User: The target is single-stranded DNA-binding protein from Acinetobacter: MANLNRVTVMGVLGRDPETKQFPNGGSITTFSVATSEHWKDKTTGERKQATEWHRITTNNRLAEIASKYLKKGGKVYIEGSLRTRKWKDQSGSDREVTEIKADELQLL

The starting antibody Fv, numbered sequentially along each chain: VH: QVQLQESGPGLVAPSQSLSITCTVSGFVSIGRGQNWVRQPPGKGLEWLGMITEDGRTNYNSALKSRLSISKDNSKSQVFLKMNSLHTDDTARYYCARKRATNKTYWGQGTTLTVSS VL: DIVLTQSPASLSASVGETVTITCRASGNIPGPIAWYQQKQGKSPQLLVYYVEFLADGVPSRFSGSGSGTQYSLKINSLQPDDFGSYYCQHSYLVAWTFGGGTKLEIK

Predicted structure:
Amino acid sequence: MANLNRVTVMGVLGRDPETKQFPNGGSITTFSVATSEHWKDKTTGERKQATEWHRITTNNRLAEIASKYLKKGGKVYIEGSLRTRKWKDQSGSDREVTEIKADELQLL
Amino acid sequence: QVQLQESGPGLVAPSQSLSITCTVSGFVSIGRGQNWVRQPPGKGLEWLGMITEDGRTNYNSALKSRLSISKDNSKSQVFLKMNSLHTDDTARYYCARKRATNKTYWGQGTTLTVSS
Amino acid sequence: DIVLTQSPASLSASVGETVTITCRASGNIPGPIAWYQQKQGKSPQLLVYYVEFLADGVPSRFSGSGSGTQYSLKINSLQPDDFGSYYCQHSYLVAWTFGGGTKLEIK
Repeated sequence: MANLNRVTVMGVLGRDPETKQFPNGGSITTFSVATSEHWKDKTTGERKQATEWHRITTNNRLAEIASKYLKKGGKVYIEGSLRTRKWKDQSGSDREVTEIKADELQLL
Repeated sequence: QVQLQESGPGLVAPSQSLSITCTVSGFVSIGRGQNWVRQPPGKGLEWLGMITEDGRTNYNSALKSRLSISKDNSKSQVFLKMNSLHTDDTARYYCARKRATNKTYWGQGTTLTVSS
Repeated sequence: DIVLTQSPASLSASVGETVTITCRASGNIPGPIAWYQQKQGKSPQLLVYYVEFLADGVPSRFSGSGSGTQYSLKINSLQPDDFGSYYCQHSYLVAWTFGGGTKLEIK
């Protein structure tokens, strides 16, 4: 049976991307994208908003594109797959983060 | 290796309907949309529409009243249907799939002639 | 909807010459211009993506540039295999738009 791991998000960058170069010539560019939902509270009539921040990673050529063209406040369209990485922090606590490894990027 | 192959009726009369099948073979790694593009003889490329892996469609606005794109995942097939054919619909019809920003696969295309 | 206008519509050139094909967008596009090459009787092939990056296997004599509404494909030192048609292409989300094409012919 084939597996599927696919994510699409469209939203706004909260900060400029950060790029790291590796000694072997590869690179990674990371950034966060906000998506928001808006609704009206059925009980109070109040307008409500929830924002979700998505961590995006891009590698090599796509990292170069992201670094060159993306800026804080820019609107982007992303396709990719979910990846979880794990590590221990300085206090010894287990940490993990789920990121979107992008394979498609469009500035909007 | 991904391969795309179009098959269709070849010749159809005006006012009739077109149905063209794109068969996808090989490993397809993707959640990417399957696109249809046509090219009249001696003319340029015209995007017709696409279907996503989860079945949502998007069509060229100039043609959307006549177009329907559907798929059968169990057969790895995508279908283009076009109603109310005119002689101007004579073209080579391609299916195409974007694998990544830097890679797009195209079929060889199939020729449709609309003639009485 | 964005319209892409290519110029020239056709162009005659000799082997060894350098040519430039232009693509004008009807409004600003922030970067996902691609260029396709189509040789006579063949399917289109991706040549350049994201304005300036060459697809795998494309010789370095091809280069793309541009921003805003103006984009160009430059072919240095034309080879016999370069003759054919060239299309610029823009993607917006899932929708594709092609330019009208430029036919490059042997002089």

Expert: All structures and binding effects here are predictions from computer-modelled interfaces, not measurements.

User: Would heavy-chain G31N with light-chain P30W compromise the hold on the target?

Expert: Unlikely; the predicted hold tightens, making this the baseline. In CDR-L1, W30 lies against target L107 and L108 as proline did, and its larger ring may cover these leucines better. Heavy-chain N31 makes no stable contact, though neither mutation is tested alone.

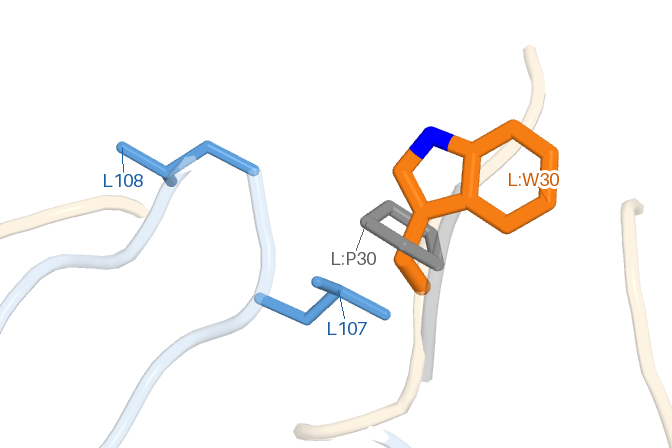
Light-chain P30W beside target L107 and L108, with the old side chain gray, the new orange and the target blue. In every panel, a dashed line is a polar contact in that particular model; only those that persist from model to model count as bonds in the text.

User: Is light-chain Y92I with V94K bad news for binding?

Expert: Yes, predicted binding falls, so the baseline stays. In CDR-L3, I92 still meets target L108, and K94 gains salt bridges to E79 and E104. However, the heavy chain loses contacts with target L4, R6 and D103, which may outweigh the new charge pairs.

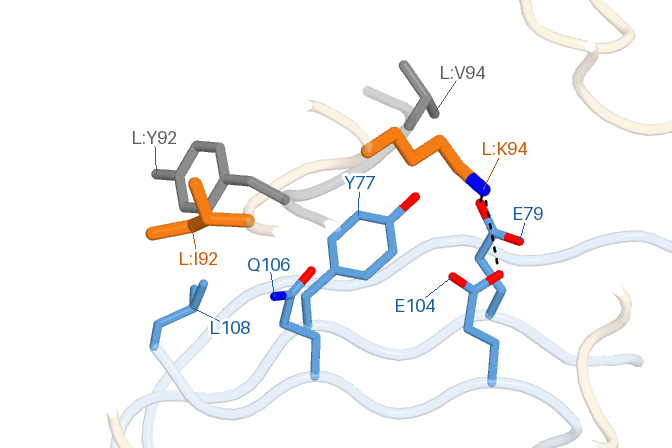
Light-chain V94K and Y92I with target Y77, E79, E104 and L108.

User: Summarise the consequence of heavy-chain S29G with light-chain F53Y and L93R.

Expert: Essentially unaltered predicted binding, so none is kept. Heavy-chain position 29 stays out of contact. Light-chain Y53 still rests on target R61 and I65, while R93 trades L108 for M10 and retains the backbone hydrogen bond to Q106.

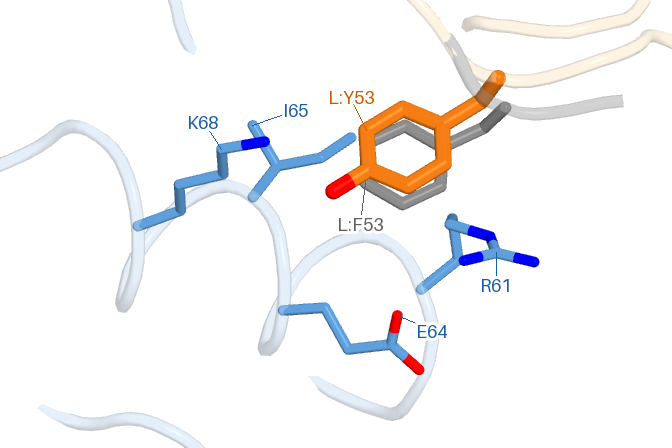
Light-chain F53Y near target R61, E64 and I65.

User: Do light-chain Y50R, S91D and Y92H weaken or strengthen binding?

Expert: They greatly weaken it in the prediction and are dropped. No reliable pose emerges, so new contacts are unknown. Y50 in CDR-L2 had covered target I65 and L105 and hydrogen-bonded to the L105 backbone. Arginine probably suits that greasy patch poorly, but the CDR-L3 mutations may contribute.

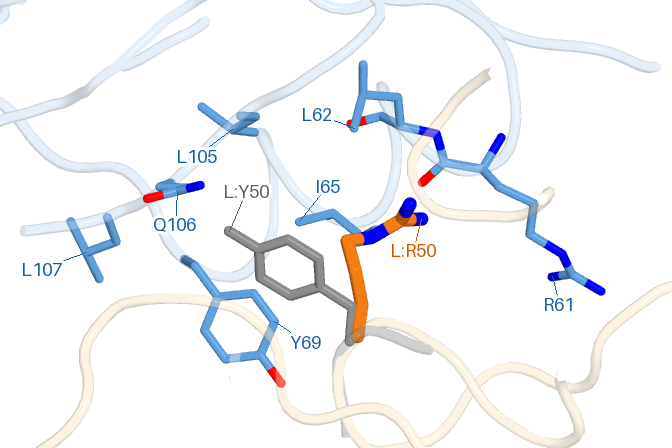
Light-chain Y50R laid onto the earlier pose, near target I65 and L105.

User: Characterise the effect of heavy-chain E53F and R99L with light-chain W30Y.

Expert: Favourable: predicted binding improves, and this becomes the baseline. In CDR-H2, glutamate reached only target L4, whereas F53 also lies against R6; an aromatic ring can suit both leucine and arginine. Heavy-chain L99 only grazes target D103, and light-chain Y30 keeps L107 but loses L108. F53 is a plausible, unproven cause.

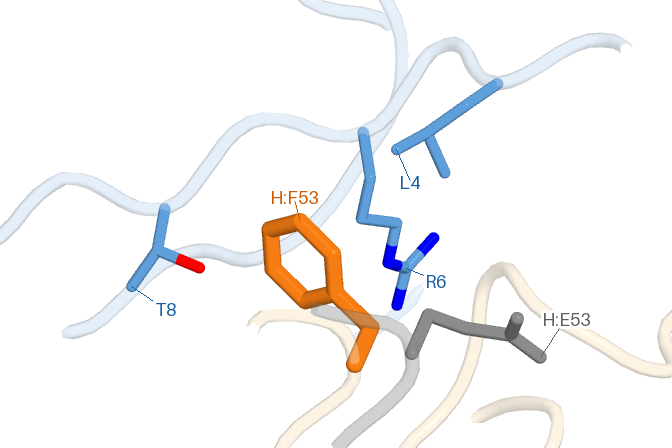
Heavy-chain E53F beside target L4, R6 and T8.

User: Is the binder improved by heavy-chain I30Y, R32D and L99Y?

Expert: It appears not; predicted binding worsens sharply, and the baseline stands. R32 in CDR-H1 had leaned on target R6 and paired with D103. Aspartate does neither, perhaps being too short and repelled by nearby acids. Neither new tyrosine finds a firm contact.

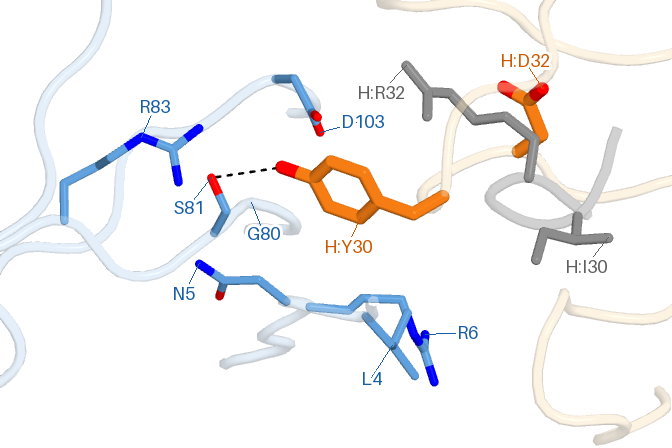
Heavy-chain I30Y and R32D near target L4, R6 and D103, with the old binder laid onto the new pose.

User: Would heavy-chain F27A with light-chain S91G compromise the hold?

Expert: Yes, severely in the prediction, so both are discarded. The original residues only brush target M1 and Q106, respectively, so their contacts don't explain it. Heavy-chain T101 loses hydrogen bonds to target D103 and E104, suggesting an indirect change in loop shape.

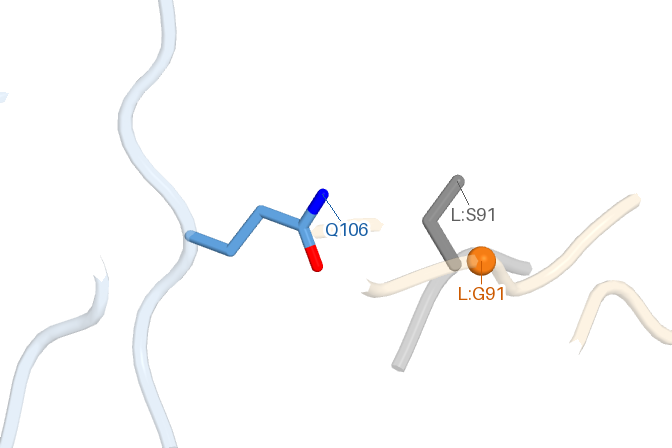
Light-chain S91G beside target Q106.

User: Is heavy-chain K98L with light-chain V94F bad news?

Expert: Yes, predicted binding drops steeply, and neither is kept. Leucine cannot form the salt bridge that K98 in CDR-H3 made with target E104, and heavy-chain packing on R6 also disappears. Light-chain F94 settles against target Y77, apparently without compensating.

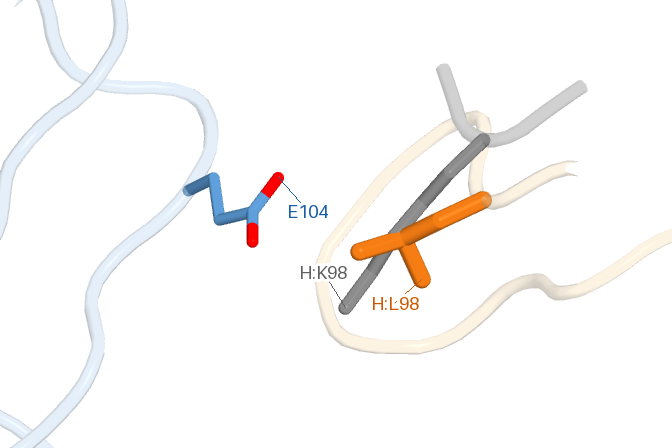
Heavy-chain K98L beside target E104.

User: Summarise the consequence of heavy-chain F53M and A100F.

Expert: Reduced predicted binding, leaving the baseline unchanged. M53 holds target R6 but releases L4. F100 sits against target D103 as alanine did, while neighbouring heavy-chain T101 loses a backbone hydrogen bond to E104. Either the lost ring or the added bulk could be responsible.

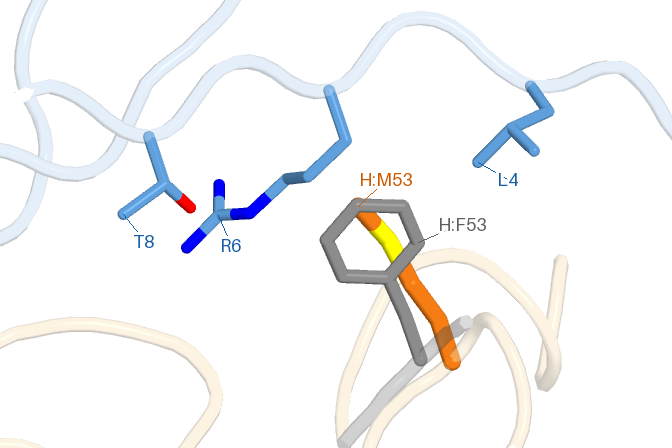
Heavy-chain F53M with target L4, R6 and T8.

User: Do heavy-chain I30N, R32Q and F53L weaken or strengthen binding?

Expert: They are predicted to weaken it and are set aside. Q32 still meets target R6, but a hydrogen bond replaces the D103 salt bridge, and N30 only skims R6. L53 keeps target L4 and loses R6, so, like methionine, it covers only part of what phenylalanine spans.

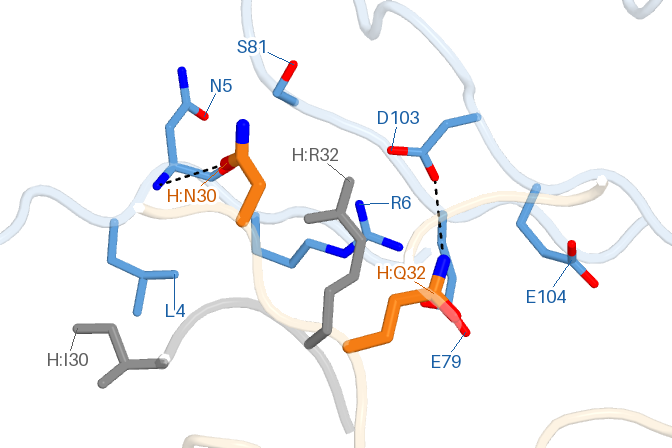
Heavy-chain R32Q and I30N near target L4, R6, E79 and D103.

User: Characterise the effect of heavy-chain I30V with K98L.

Expert: Strongly unfavourable in the prediction, so the baseline remains. Valine gives up only faint contacts with target A2, N3 and L4, whereas L98 again forfeits the E104 salt bridge, the likelier cause.

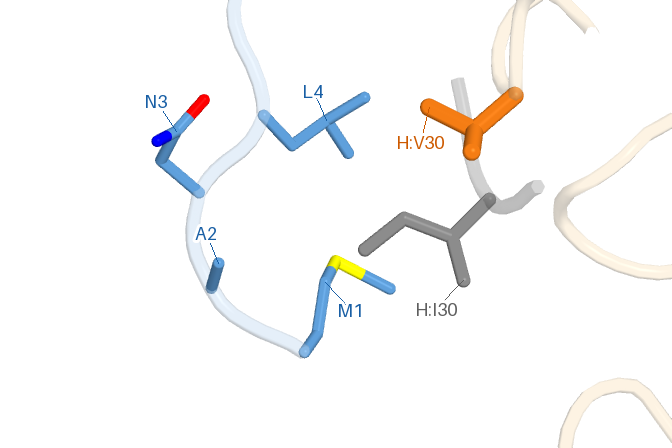
Heavy-chain I30V near target A2, N3 and L4.

User: Is the binder improved by heavy-chain K98L with light-chain F53Y and S91F?

Expert: It appears not; predicted binding is far worse, and all are dropped. Light-chain Y53 keeps target I65 and swaps E64 for R61, while F91 hardly reaches Q106. The E104 salt bridge is again missing. Large losses with different companion mutations point to heavy-chain K98 as important.

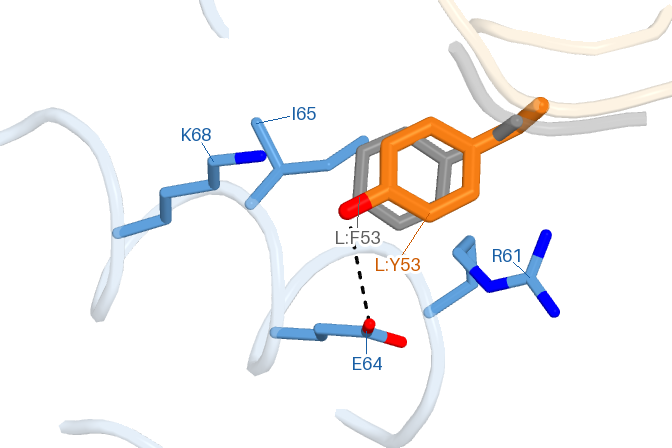
Light-chain F53Y with target R61, E64 and I65.

User: Would light-chain E52D and F53I compromise the hold?

Expert: Yes, the predicted hold loosens, so the baseline stays. E52 in CDR-L2 made a salt bridge with target K68 and a hydrogen bond with Y69. Aspartate has the same charge but loses both, probably for lack of reach. I53 retains target I65 and exchanges E64 for R61.

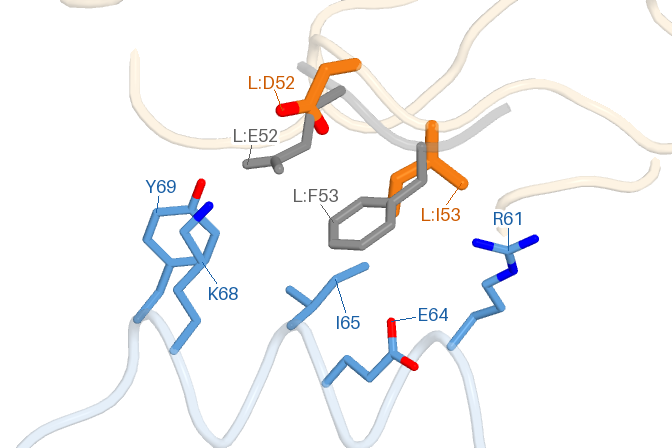
Light-chain F53I and E52D near target I65, K68 and Y69.

User: Is F53E in both the heavy chain and the light chain bad news?

Expert: Yes, predicted binding suffers greatly, and neither carries forward. The heavy-chain ring's packing on target L4 and R6 fades, and the light-chain ring's on E64 and I65 vanishes. Neither glutamate pairs with the nearby arginine, suggesting these sites favour nonpolar surface over opposite charge.

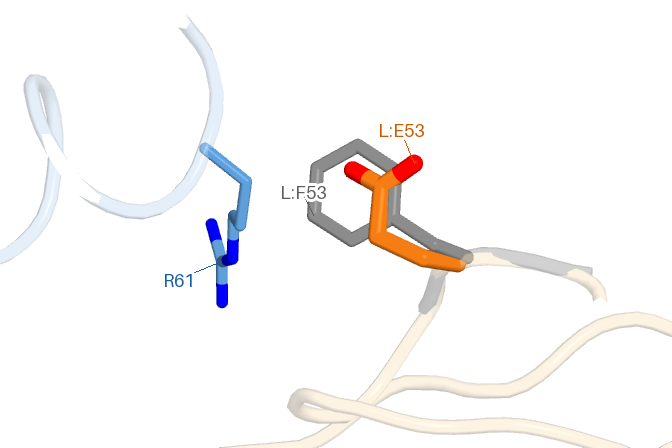
Light-chain F53E near target R61, with the old binder laid onto the new pose.

User: Summarise the consequence of heavy-chain R32Y with light-chain Y30H and P32S.

Expert: Enhanced predicted binding, giving a new baseline. Heavy-chain Y32 gives up the D103 salt bridge but rests on target R6 without arginine's like-charge repulsion. Its neighbour N31 now meets target L4 and hydrogen-bonds to the N5 backbone. Light-chain H30 reaches both target L107 and L108, while S32 makes no lasting contact. Any of these mutations may contribute.

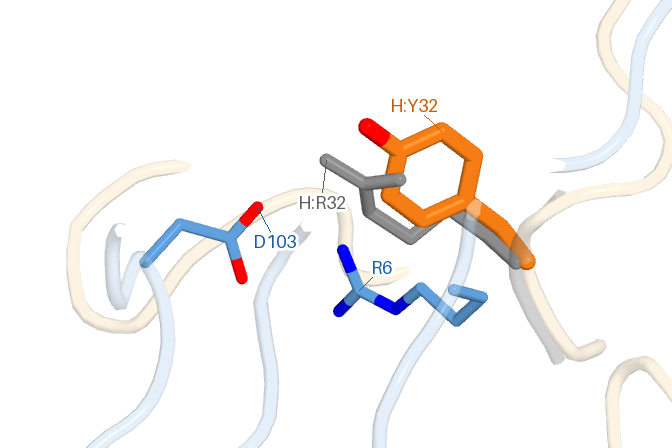
Heavy-chain R32Y with target R6 and D103.

User: Do light-chain H30Y, F53Y and V94F weaken or strengthen binding?

Expert: They weaken predicted binding greatly and are not kept. Y53 adds a hydrogen bond to target E64 and F94 packs against Y77, but Y30 loses L108. Light-chain Y50 also loses its hydrogen bond to the target L107 backbone.

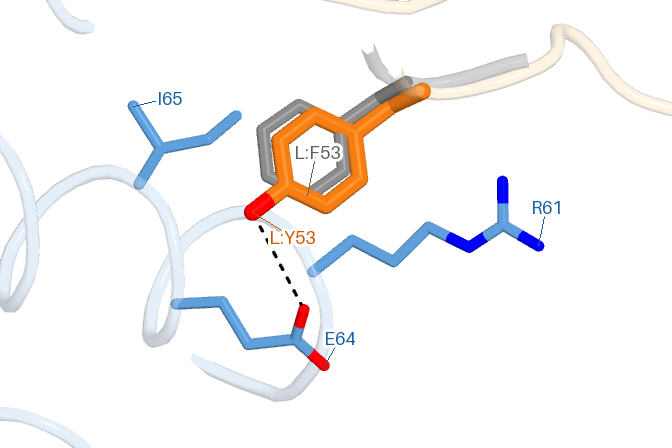
Light-chain F53Y beside target R61, E64 and I65.

User: Characterise the effect of light-chain F53Y and V94F alone.

Expert: Unfavourable: predicted binding suffers, and the baseline stands. Y53 adds target R61 and F94 adds Y77, yet light-chain H30 slips off L108 and Y50 again loses its L107 hydrogen bond. The drop is smaller than in the previous step, suggesting histidine suits position 30 better than tyrosine here.

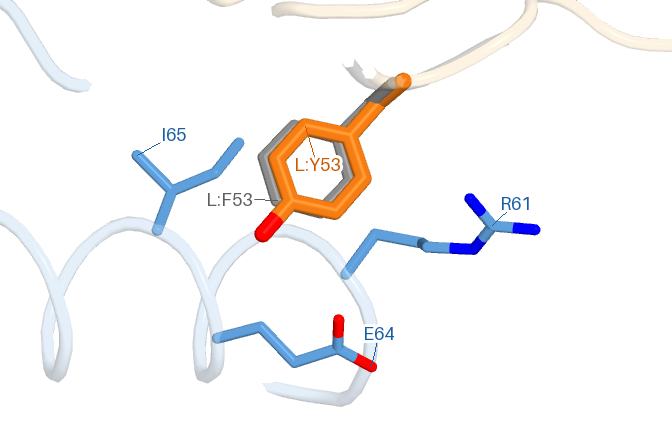
Light-chain F53Y against target R61, E64 and I65.

User: Which design is best overall, and what does this target want?

Expert: The best comes from step 15, with far better predicted binding than the start and a confidently modelled interface: VH: QVQLQESGPGLVAPSQSLSITCTVSGFVSINYGQNWVRQPPGKGLEWLGMITFDGRTNYNSALKSRLSISKDNSKSQVFLKMNSLHTDDTARYYCARKLATNKTYWGQGTTLTVSS VL: DIVLTQSPASLSASVGETVTITCRASGNIHGSIAWYQQKQGKSPQLLVYYVEFLADGVPSRFSGSGSGTQYSLKINSLQPDDFGSYYCQHSYLVAWTFGGGTKLEIK

It carries heavy-chain G31N, R32Y, E53F and R99L, plus light-chain P30H and P32S.

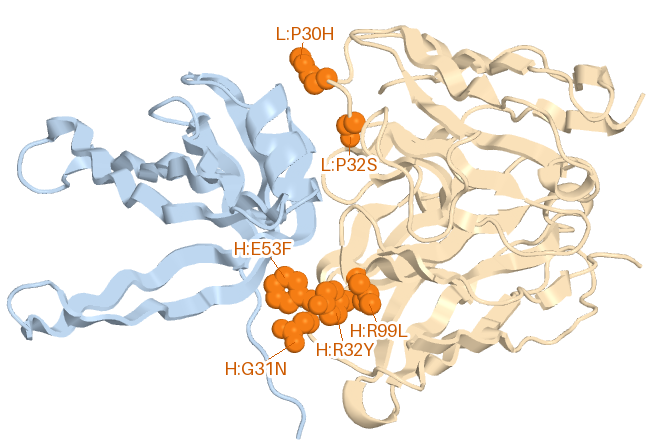
The final complex, target pale blue and binder pale orange, with side chains changed from the start as orange spheres.

Although mutations always come in groups, the predictions favour aromatic rings at heavy-chain 32 and 53 against target R6 and L4, with N31 bonding to the nearby backbone. Along the target strand from D103 to L105, they favour heavy-chain K98 for the E104 salt bridge and T101 for hydrogen bonds.

In the light chain, they favour Y50 and F53 over the target helix around I65, and a full-length glutamate at 52 to reach K68. H30, Y92 and L93 supply rings and nonpolar surface around the target's terminal leucines.

They disfavour removing heavy-chain K98's charge, placing acids at heavy-chain 32 or either position 53, and enlarging light-chain V94, whose added contacts repeatedly accompany losses elsewhere.